Swaps in a nanobody designed against a DUF86 protein

The target was a DUF86 domain-containing protein from Methanobacterium.

Target sequence: MTSNIFLDHILQSIDLIEDYTKDITKEEFLSTGFIHEPVIRRVKIIGESVKNMPCDFKDKYPEIPWETIANVRDVLESGDCDLDVVWETVKDEIPVLKTEILKINEVKITY

Starting nanobody, numbered sequentially along the chain: DVQLVESGGGLVQPGGSLRLSCAASESLESISPIAWYRQGPGEQRELVAVIFHGGATNYADSVKGRFTISRDNAKNMVYLLMSNLRPEDTAVYYCNRIERKPWGQGTQVTVSS

Folding the sequences together gives this model.
């Protein structure tokens, strides 16, 4: 557990996303509500955590793609849920976010 | 090939409980997620519960609060504890790796007074 509750929520949601999608094909993801529905919820939680995180903390780590992840949540909230966007987020954006967050020393020690 | 064998079905009165078992031929860690499905008379097979590699679970709305999926990795067993059973829960129950063939024989659950 870090001193930043929003980082803890992000990391927990990333772990769940990885759990839900391990060894799952894109076709299985798109067709299986029991998989993609909880994934969508976790992506939204990540975006909300980023939005609620203090700006001064985010400014210390400009290499972390904060705005990209927050924008995904906004797209998912504003219209029809596009499962291809969710899948791309899981495959392309979430690993980058995880890699950069794990470089934070406090996270590296406790994760 | 992975083999999943269902057991534990039977006849039970409404409001009763039953625990189904799914024995896996391989480590659960290598074959997750594992789900329970059911197929009632004249109905399509439907997913009712899933347990993922890290232990997260999800349920169909029709069984939430009544069914619990769990596992024992040391025994390579997945379970479905069914409580407060209703006649509409009558079905053949199958465990499977998210619709991967072949399906097992299933185990019959009949809820009747």
């Amino acid at each position: 557990m870090t001193s930043n509750i929003f980082l803890d929520h992000i990391l927990q949601s990333i772990d769940l996303i990885e759990d839900y999608t391990k060894d799952i094909t894109k076709e299985e993801f798109l067709s299986t509500g029991f998989i993609h529905e909880p994934v969508i919820r976790r992506v939204k939680i990540i975006g909300e955590s980023v939005k609620n995180m203090p700006c001064d903390f985010k400014d210390k780590y400009p290499e972390i793609p904060w705005e990209t992840i927050a924008n995904v949540r906004d797209v998912l909230e504003s219209g029809d849920c596009d499962l291809d966007v969710v899948w791309e987020t899981v495959k392309d954006e979430i690993p980058v976010l995880k890699t950069e967050i794990l470089k934070i020393n406090e996270v590296k020690i406790t994760y | 090939d992975v083999q999943l064998v269902e057991s534990g079905g039977g006849l039970v009165q409404p409001g009763g409980s039953l625990r189904l078992s799914c024995a896996a031929s391989e480590s659960l860690e290598s074959i997750s997620p594992i789900a329970w499905y059911r197929q009632g008379p004249g109905e399509q097979r439907e997913l009712v519960a899933v347990i993922f590699h890290g232990g997260a679970t999800n349920y169909a709305d029709s069984v939430k609060g009544r069914f619990t999926i769990s596992r024992d990795n040391a025994k390579n067993m997945v379970y479905l504890l069914m409580s407060n059973l209703r006649p509409e829960d009558t079905a053949v129950y199958y465990c499977n790796r998210i619709e991967r063939k072949p399906w097992g024989q299933g185990t019959q659950v009949t809820v009747s007074s």

All structures and binding outcomes here were predicted by computer, and none was measured in an experiment.

The first mutant combined His53Ser in CDR2 with Arg100Tyr in CDR3. His53 had hydrogen-bonded through its backbone to target Asp19 and leaned on target Lys22, while Arg100 formed a salt bridge with target Glu28. The modeled complex suggested that the pair loosened binding relative to the starting design. The mutant could not be placed reliably, but tyrosine lacks arginine's charge and serine offers little surface to Lys22, so either swap could have been responsible.

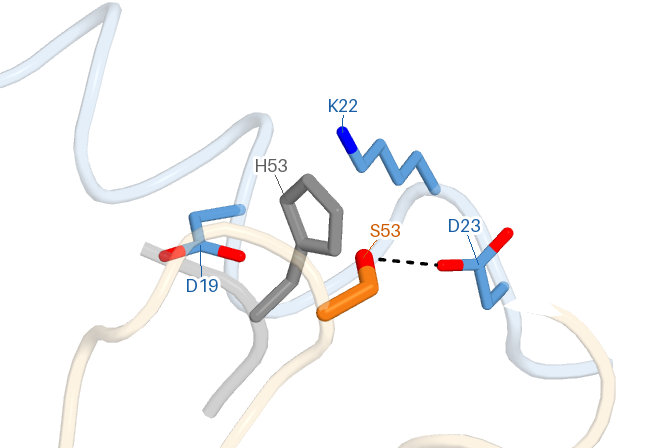
His53Ser near target Asp19, Lys22 and Asp23, with the old side chain gray, the new one orange and target residues blue. In every panel, a dashed line is a polar contact in that particular model; only those that persist from model to model count as bonds in the text.

Val50Tyr and Asn58Trp, again on the starting design, changed CDR2 residues that lay against target Phe34, with Asn58 also hydrogen-bonding to its backbone. The predicted effect on affinity was detrimental. No dependable binding geometry emerged; the added rings may have crowded a space suited to smaller side chains.

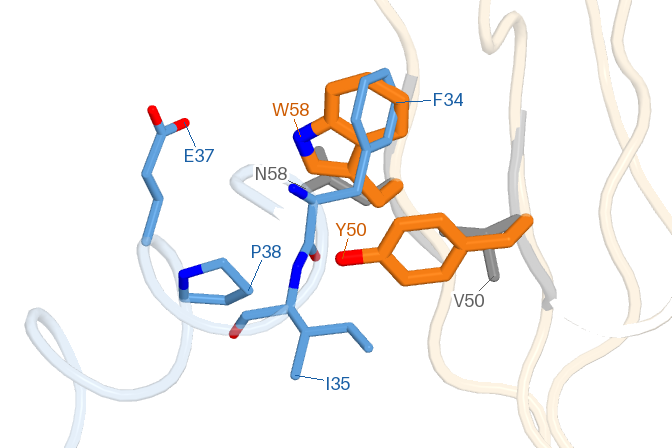
Val50Tyr and Asn58Trp, laid onto the earlier design's pose, near target Phe34, Ile35, Glu37 and Pro38.

Phe52Leu and Tyr59Phe came next, both in CDR2. Phe52 had rested against target Asp19, Tyr20 and Ile35, whereas Tyr59 only grazed target Phe34. Binding was expected to fall, and the mutant's position on the target was uncertain. I would suspect the loss of the well-engaged ring at 52, though the swaps were not separated.

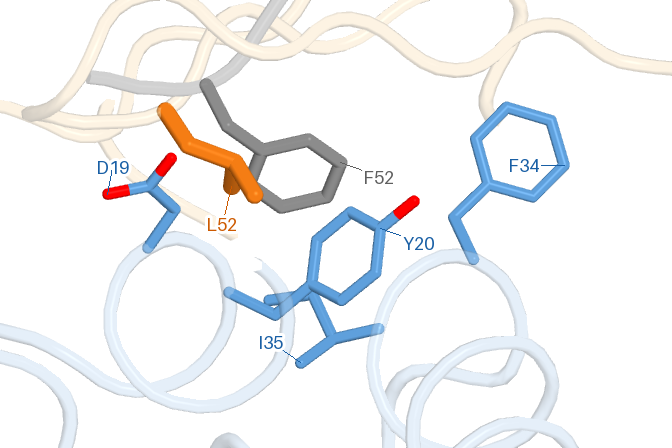
Phe52Leu near target Asp19, Tyr20, Phe34 and Ile35.

Val50Ile enlarged the side chain facing target Phe34, and the accompanying His53Lys replaced the ring beside target Lys22. Together they lowered predicted affinity. Again there was no trustworthy model of the complex. Lysine might have been repelled by Lys22, or isoleucine might have fitted poorly. The starting design remained the best design so far.

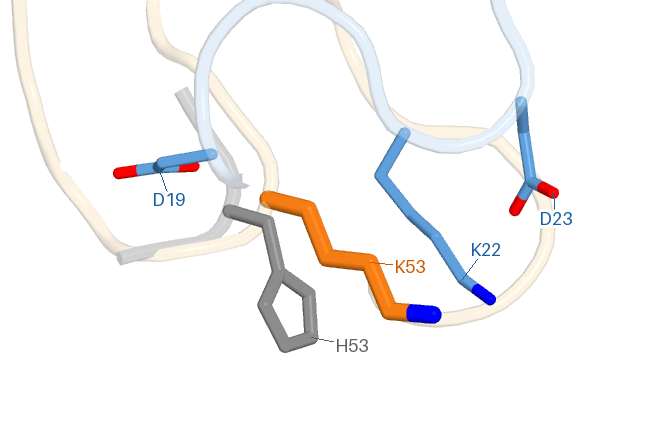
His53Lys near target Asp19, Lys22 and Asp23.

Ser30Asp changed a CDR1 residue that had no consistent contact with the target. In computed affinity, this mutant came out ahead and became the best design so far. Asp30 just brushed target Lys22 and Asp23. Attraction to the lysine is plausible, but no salt bridge appeared and Asp23 carries a like charge, so the contacts explain little.

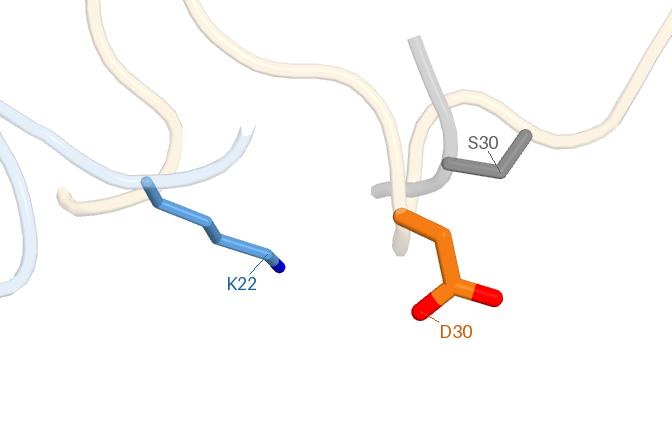
Ser30Asp near target Lys22.

Pro33Tyr, made on the Asp30 design, replaced a CDR1 proline that sat against Ile24 in a target loop. Judged against the best design so far, its predicted hold was far looser. The mutant had no well-defined placement, and tyrosine was probably too bulky for the space the compact proline had filled.

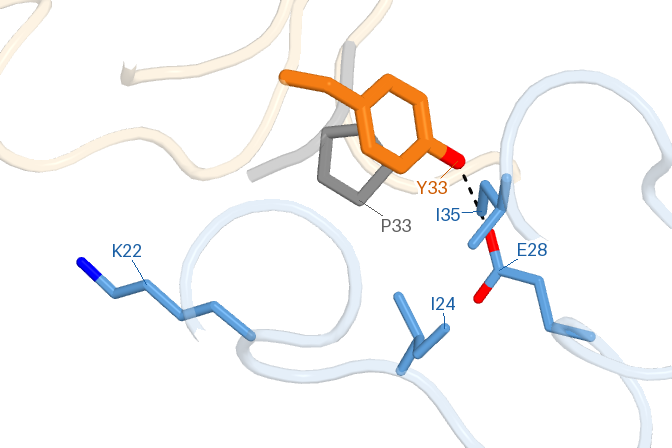
Pro33Tyr near target Lys22, Ile24, Glu28 and Ile35.

Pro33Asp changed the same neighbor of target Ile24, paired with Gly54Arg in CDR2, where the glycine backbone hydrogen-bonded to target Asp19. The modeling suggested that these swaps greatly loosened binding. It could not settle on an arrangement for the complex. A carboxylate would be a poor partner for nonpolar Ile24, although the arginine may have contributed too.

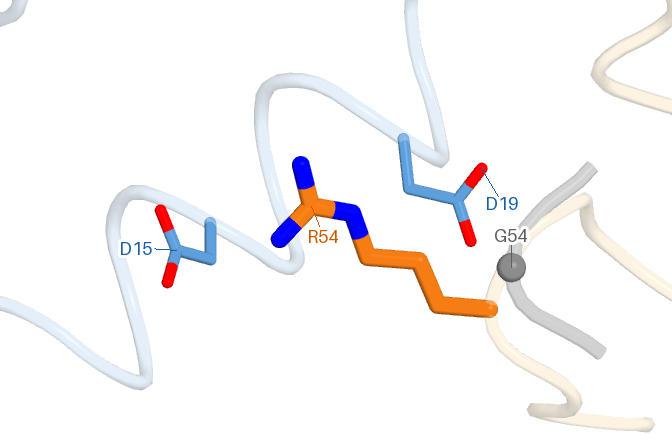
Gly54Arg near target Asp15 and Asp19.

Gly54Lys and Tyr59Trp revisited the nanobody's glycine beside target Asp19 and its tyrosine at the edge of target Phe34. The expected effect on affinity was beneficial, and both swaps joined Asp30 in the best design so far. Lys54 kept the backbone hydrogen bond and added side-chain contact with Asp19, while Trp59 stayed peripheral. A flexible, positive side chain beside an acid seems the likelier source of the gain, but neither swap was tested alone.

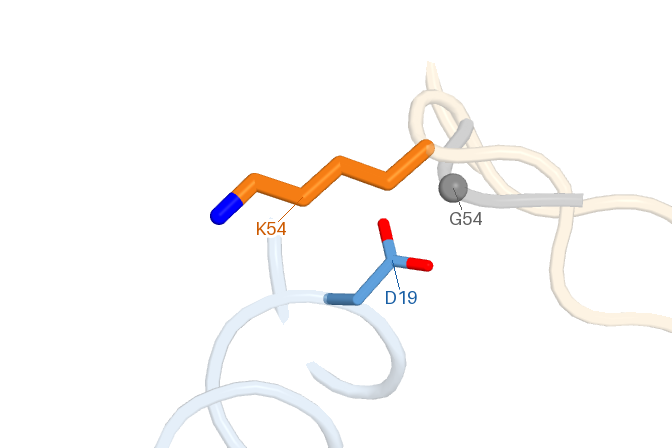
Gly54Lys near target Asp19.

Lys54His then exchanged the lysine lying along target Asp19 for a shorter ring. Binding was predicted to fall, so lysine stayed. His54 preserved the backbone bond and the close contact, and even added a hydrogen bond to Asp19. The contacts alone do not explain the loss; perhaps lysine's charge was worth more than a bond from a mostly neutral histidine.

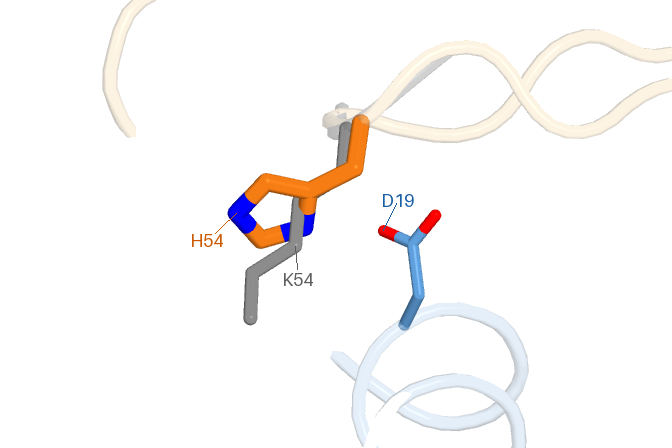
Lys54His near target Asp19.

Phe52Leu returned, now with Asn58Glu. Phe52 had been touching target Asp19, Tyr20 and Ile35, and Asn58 the ring and backbone of target Phe34. The combination lowered computed affinity. Glu58 gave up the backbone bond but hydrogen-bonded to target Tyr20, formed a salt bridge with Arg41 and touched Phe34 and Pro38. Leu52 no longer reached target Ile35, and the nanobody's His53 and Ile98 also lost contacts. The new polar interactions apparently could not make up for the poorer fit.

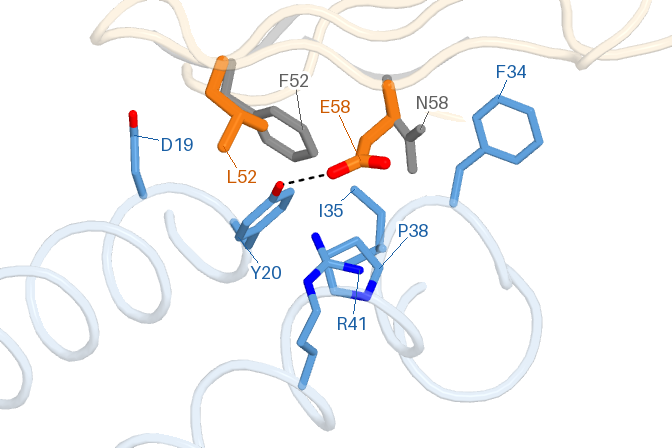
Asn58Glu and Phe52Leu near target Asp19, Tyr20, Phe34, Ile35, Pro38 and Arg41.

Trp59Leu was paired with Arg100Pro. Trp59 had only skimmed target Phe34, while Arg100 by now bonded to the backbone of target Asp23 as well as bridging to Glu28. In predicted affinity, this mutant came out behind the best design so far. Leu59 remained marginal, Pro100 made no lasting contact, and the nanobody's Glu99 ended up near the like-charged target Glu28. Losing the positive partner for that acid was the likely cost.

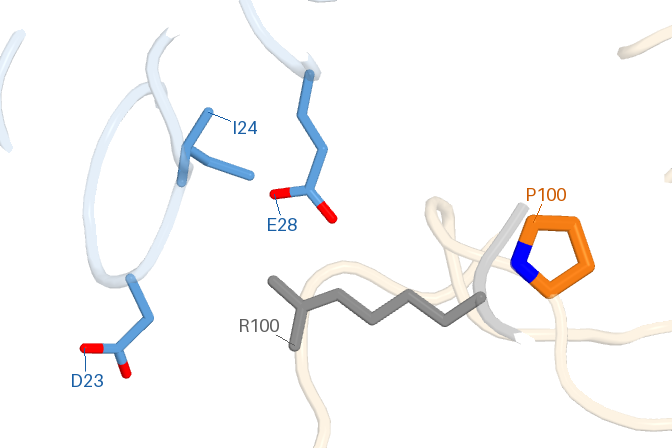
Arg100Pro near target Asp23, Ile24 and Glu28.

Ser32Ala in CDR1 and Ile98Thr in CDR3 altered a serine resting on target Lys22 and an isoleucine touching target Glu28, Thr32 and Ile35. The modeled hold was neither firmer nor looser, and the swaps were not kept. Ala32 made only slight contact, while Thr98 hydrogen-bonded to Glu28 but left Thr32 and Ile35. The nanobody's Pro33 shifted from target Ile24 to Phe34, and its Asn58 lost hold of Phe34. Gains and losses seem to have canceled.

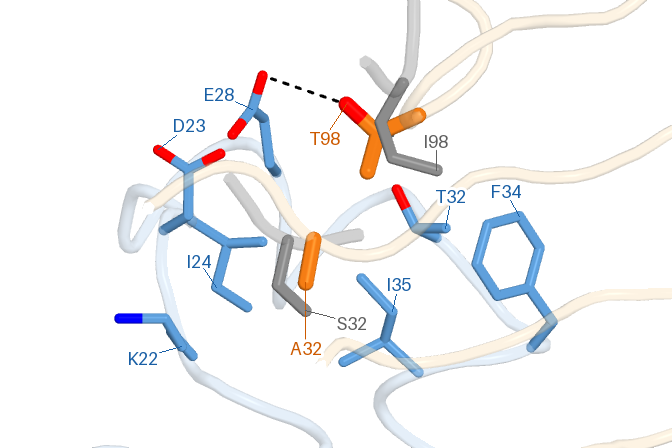
Ile98Thr and Ser32Ala near target Lys22, Asp23, Ile24, Glu28, Thr32, Phe34 and Ile35.

Ile31Tyr changed a CDR1 residue that grazed target Asp23, and Phe52Tyr added a hydroxyl to the ring against target Asp19, Tyr20 and Ile35. The predicted complex suggested that the pair loosened binding sharply. Tyr31 stayed at the margin. Tyr52 left Asp19 and hydrogen-bonded to the backbone of target Phe34, while the nanobody's Asn58 lost its own bond there. The hydroxyl may have sat badly in a largely nonpolar site, but these shifts hardly account for so large a drop, and Tyr31 cannot be excluded.

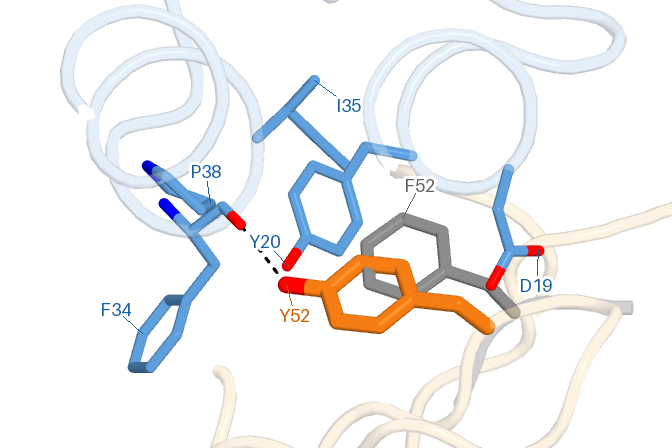
Phe52Tyr near target Asp19, Tyr20, Phe34, Ile35 and Pro38.

Arg100Asn, on its own, replaced the arginine that engaged target Glu28 and the Asp23 backbone. The computed effect on affinity was detrimental. Asn100 found no steady partner, and the nanobody's Ser32 and Ile98 slipped away from target Lys22 and Glu28, respectively. Taken with the tyrosine and proline mutants, this suggested that position 100 needed arginine's reach and charge.

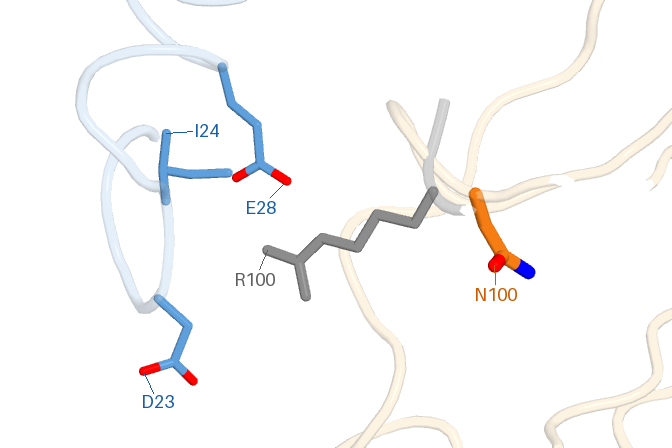
Arg100Asn near target Asp23, Ile24 and Glu28.

Ser32Gly and Pro33Val changed adjacent CDR1 residues that had lain against target Lys22 and Ile24. Binding was expected to rise greatly, and both swaps entered the best design so far. Yet Gly32 only brushed target Lys22 and Asp23, Val33 lightly touched target Lys22, Ile24 and Ile35, and the nanobody's Phe52 lost contact with target Asp19. These contacts do not explain the gain. Adding glycine and removing proline may have let the loop relax, with valine, unlike tyrosine or aspartate, keeping position 33 small and nonpolar.

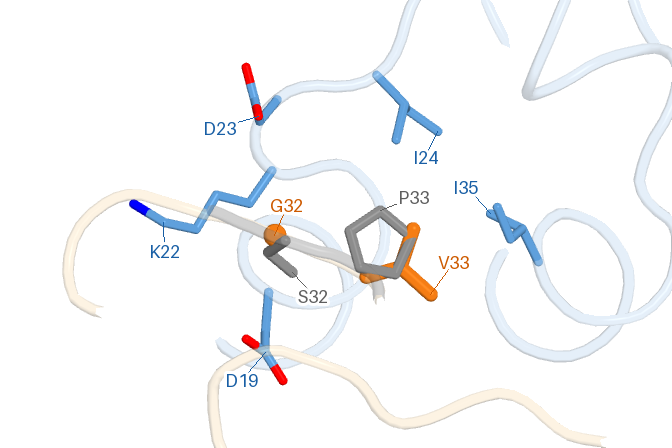
Ser32Gly and Pro33Val near target Asp19, Lys22, Asp23, Ile24 and Ile35.

Trp59Ser and Ile98Leu were made on that design, where Trp59 skirted target Phe34 and Ile98 touched target Glu28 and Ile35. They left predicted affinity about the same and were not carried forward. Ser59 still grazed Phe34, and Leu98 kept isoleucine's partners while also reaching target Ile24. Position 59 apparently did not need a large ring.

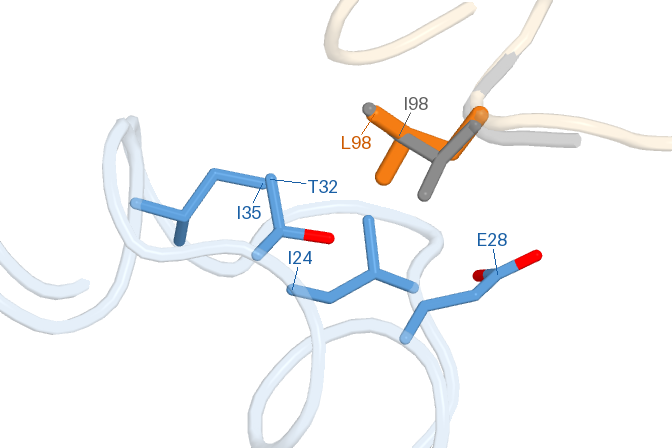
Ile98Leu near target Ile24, Glu28, Thr32 and Ile35.

Arg97Lys changed a CDR3 residue that formed a salt bridge with target Asp23. In computed affinity it came out even with the best design so far, and arginine was retained. Lys97 made the same bridge, so either positive side chain seemed to serve.

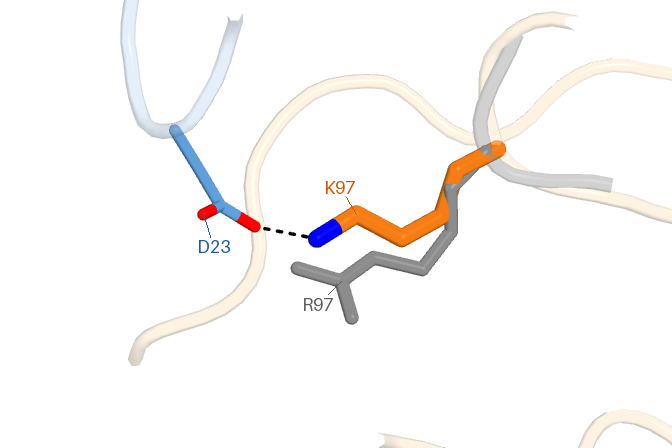
Arg97Lys near target Asp23.

The best design overall carried Ser30Asp, Ser32Gly, Pro33Val, Gly54Lys and Tyr59Trp. It was predicted to bind far better than the starting nanobody, with a confidently modeled interface.

Final sequence: DVQLVESGGGLVQPGGSLRLSCAASESLEDIGVIAWYRQGPGEQRELVAVIFHKGATNWADSVKGRFTISRDNAKNMVYLLMSNLRPEDTAVYYCNRIERKPWGQGTQVTVSS

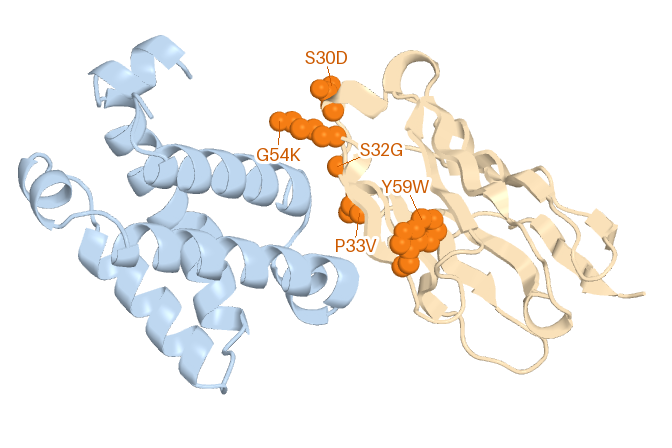
The final complex, with the target pale blue, the nanobody pale orange and side chains that differ from the start as orange spheres.

The predictions favored a binder that covers the target's nonpolar helical residues and meets the surrounding acids with positive charge. On the nanobody, that meant Phe52 against target Tyr20 and Ile35, with framework Leu47, Val50 and Asn58 around target Phe34. His53 and Lys54 held target Asp19 through their backbones, with histidine also resting on Lys22 and lysine preferred to histidine at 54. CDR3 did best with arginine at 100 for target Glu28, and accepted arginine or lysine at 97 for target Asp23. In CDR1, the predictions favored aspartate at 30 and glycine at 32 together with valine at 33. Positions 59 and 98 appeared more forgiving.

The predictions argued against bulk at nanobody position 33 and against an uncharged residue at 100. On the weaker evidence of paired swaps, they also disfavored an acid at 33, large rings at 50 and 58, and replacing Phe52 or His53. An extra hydrogen bond or salt bridge was not enough by itself to improve predicted binding.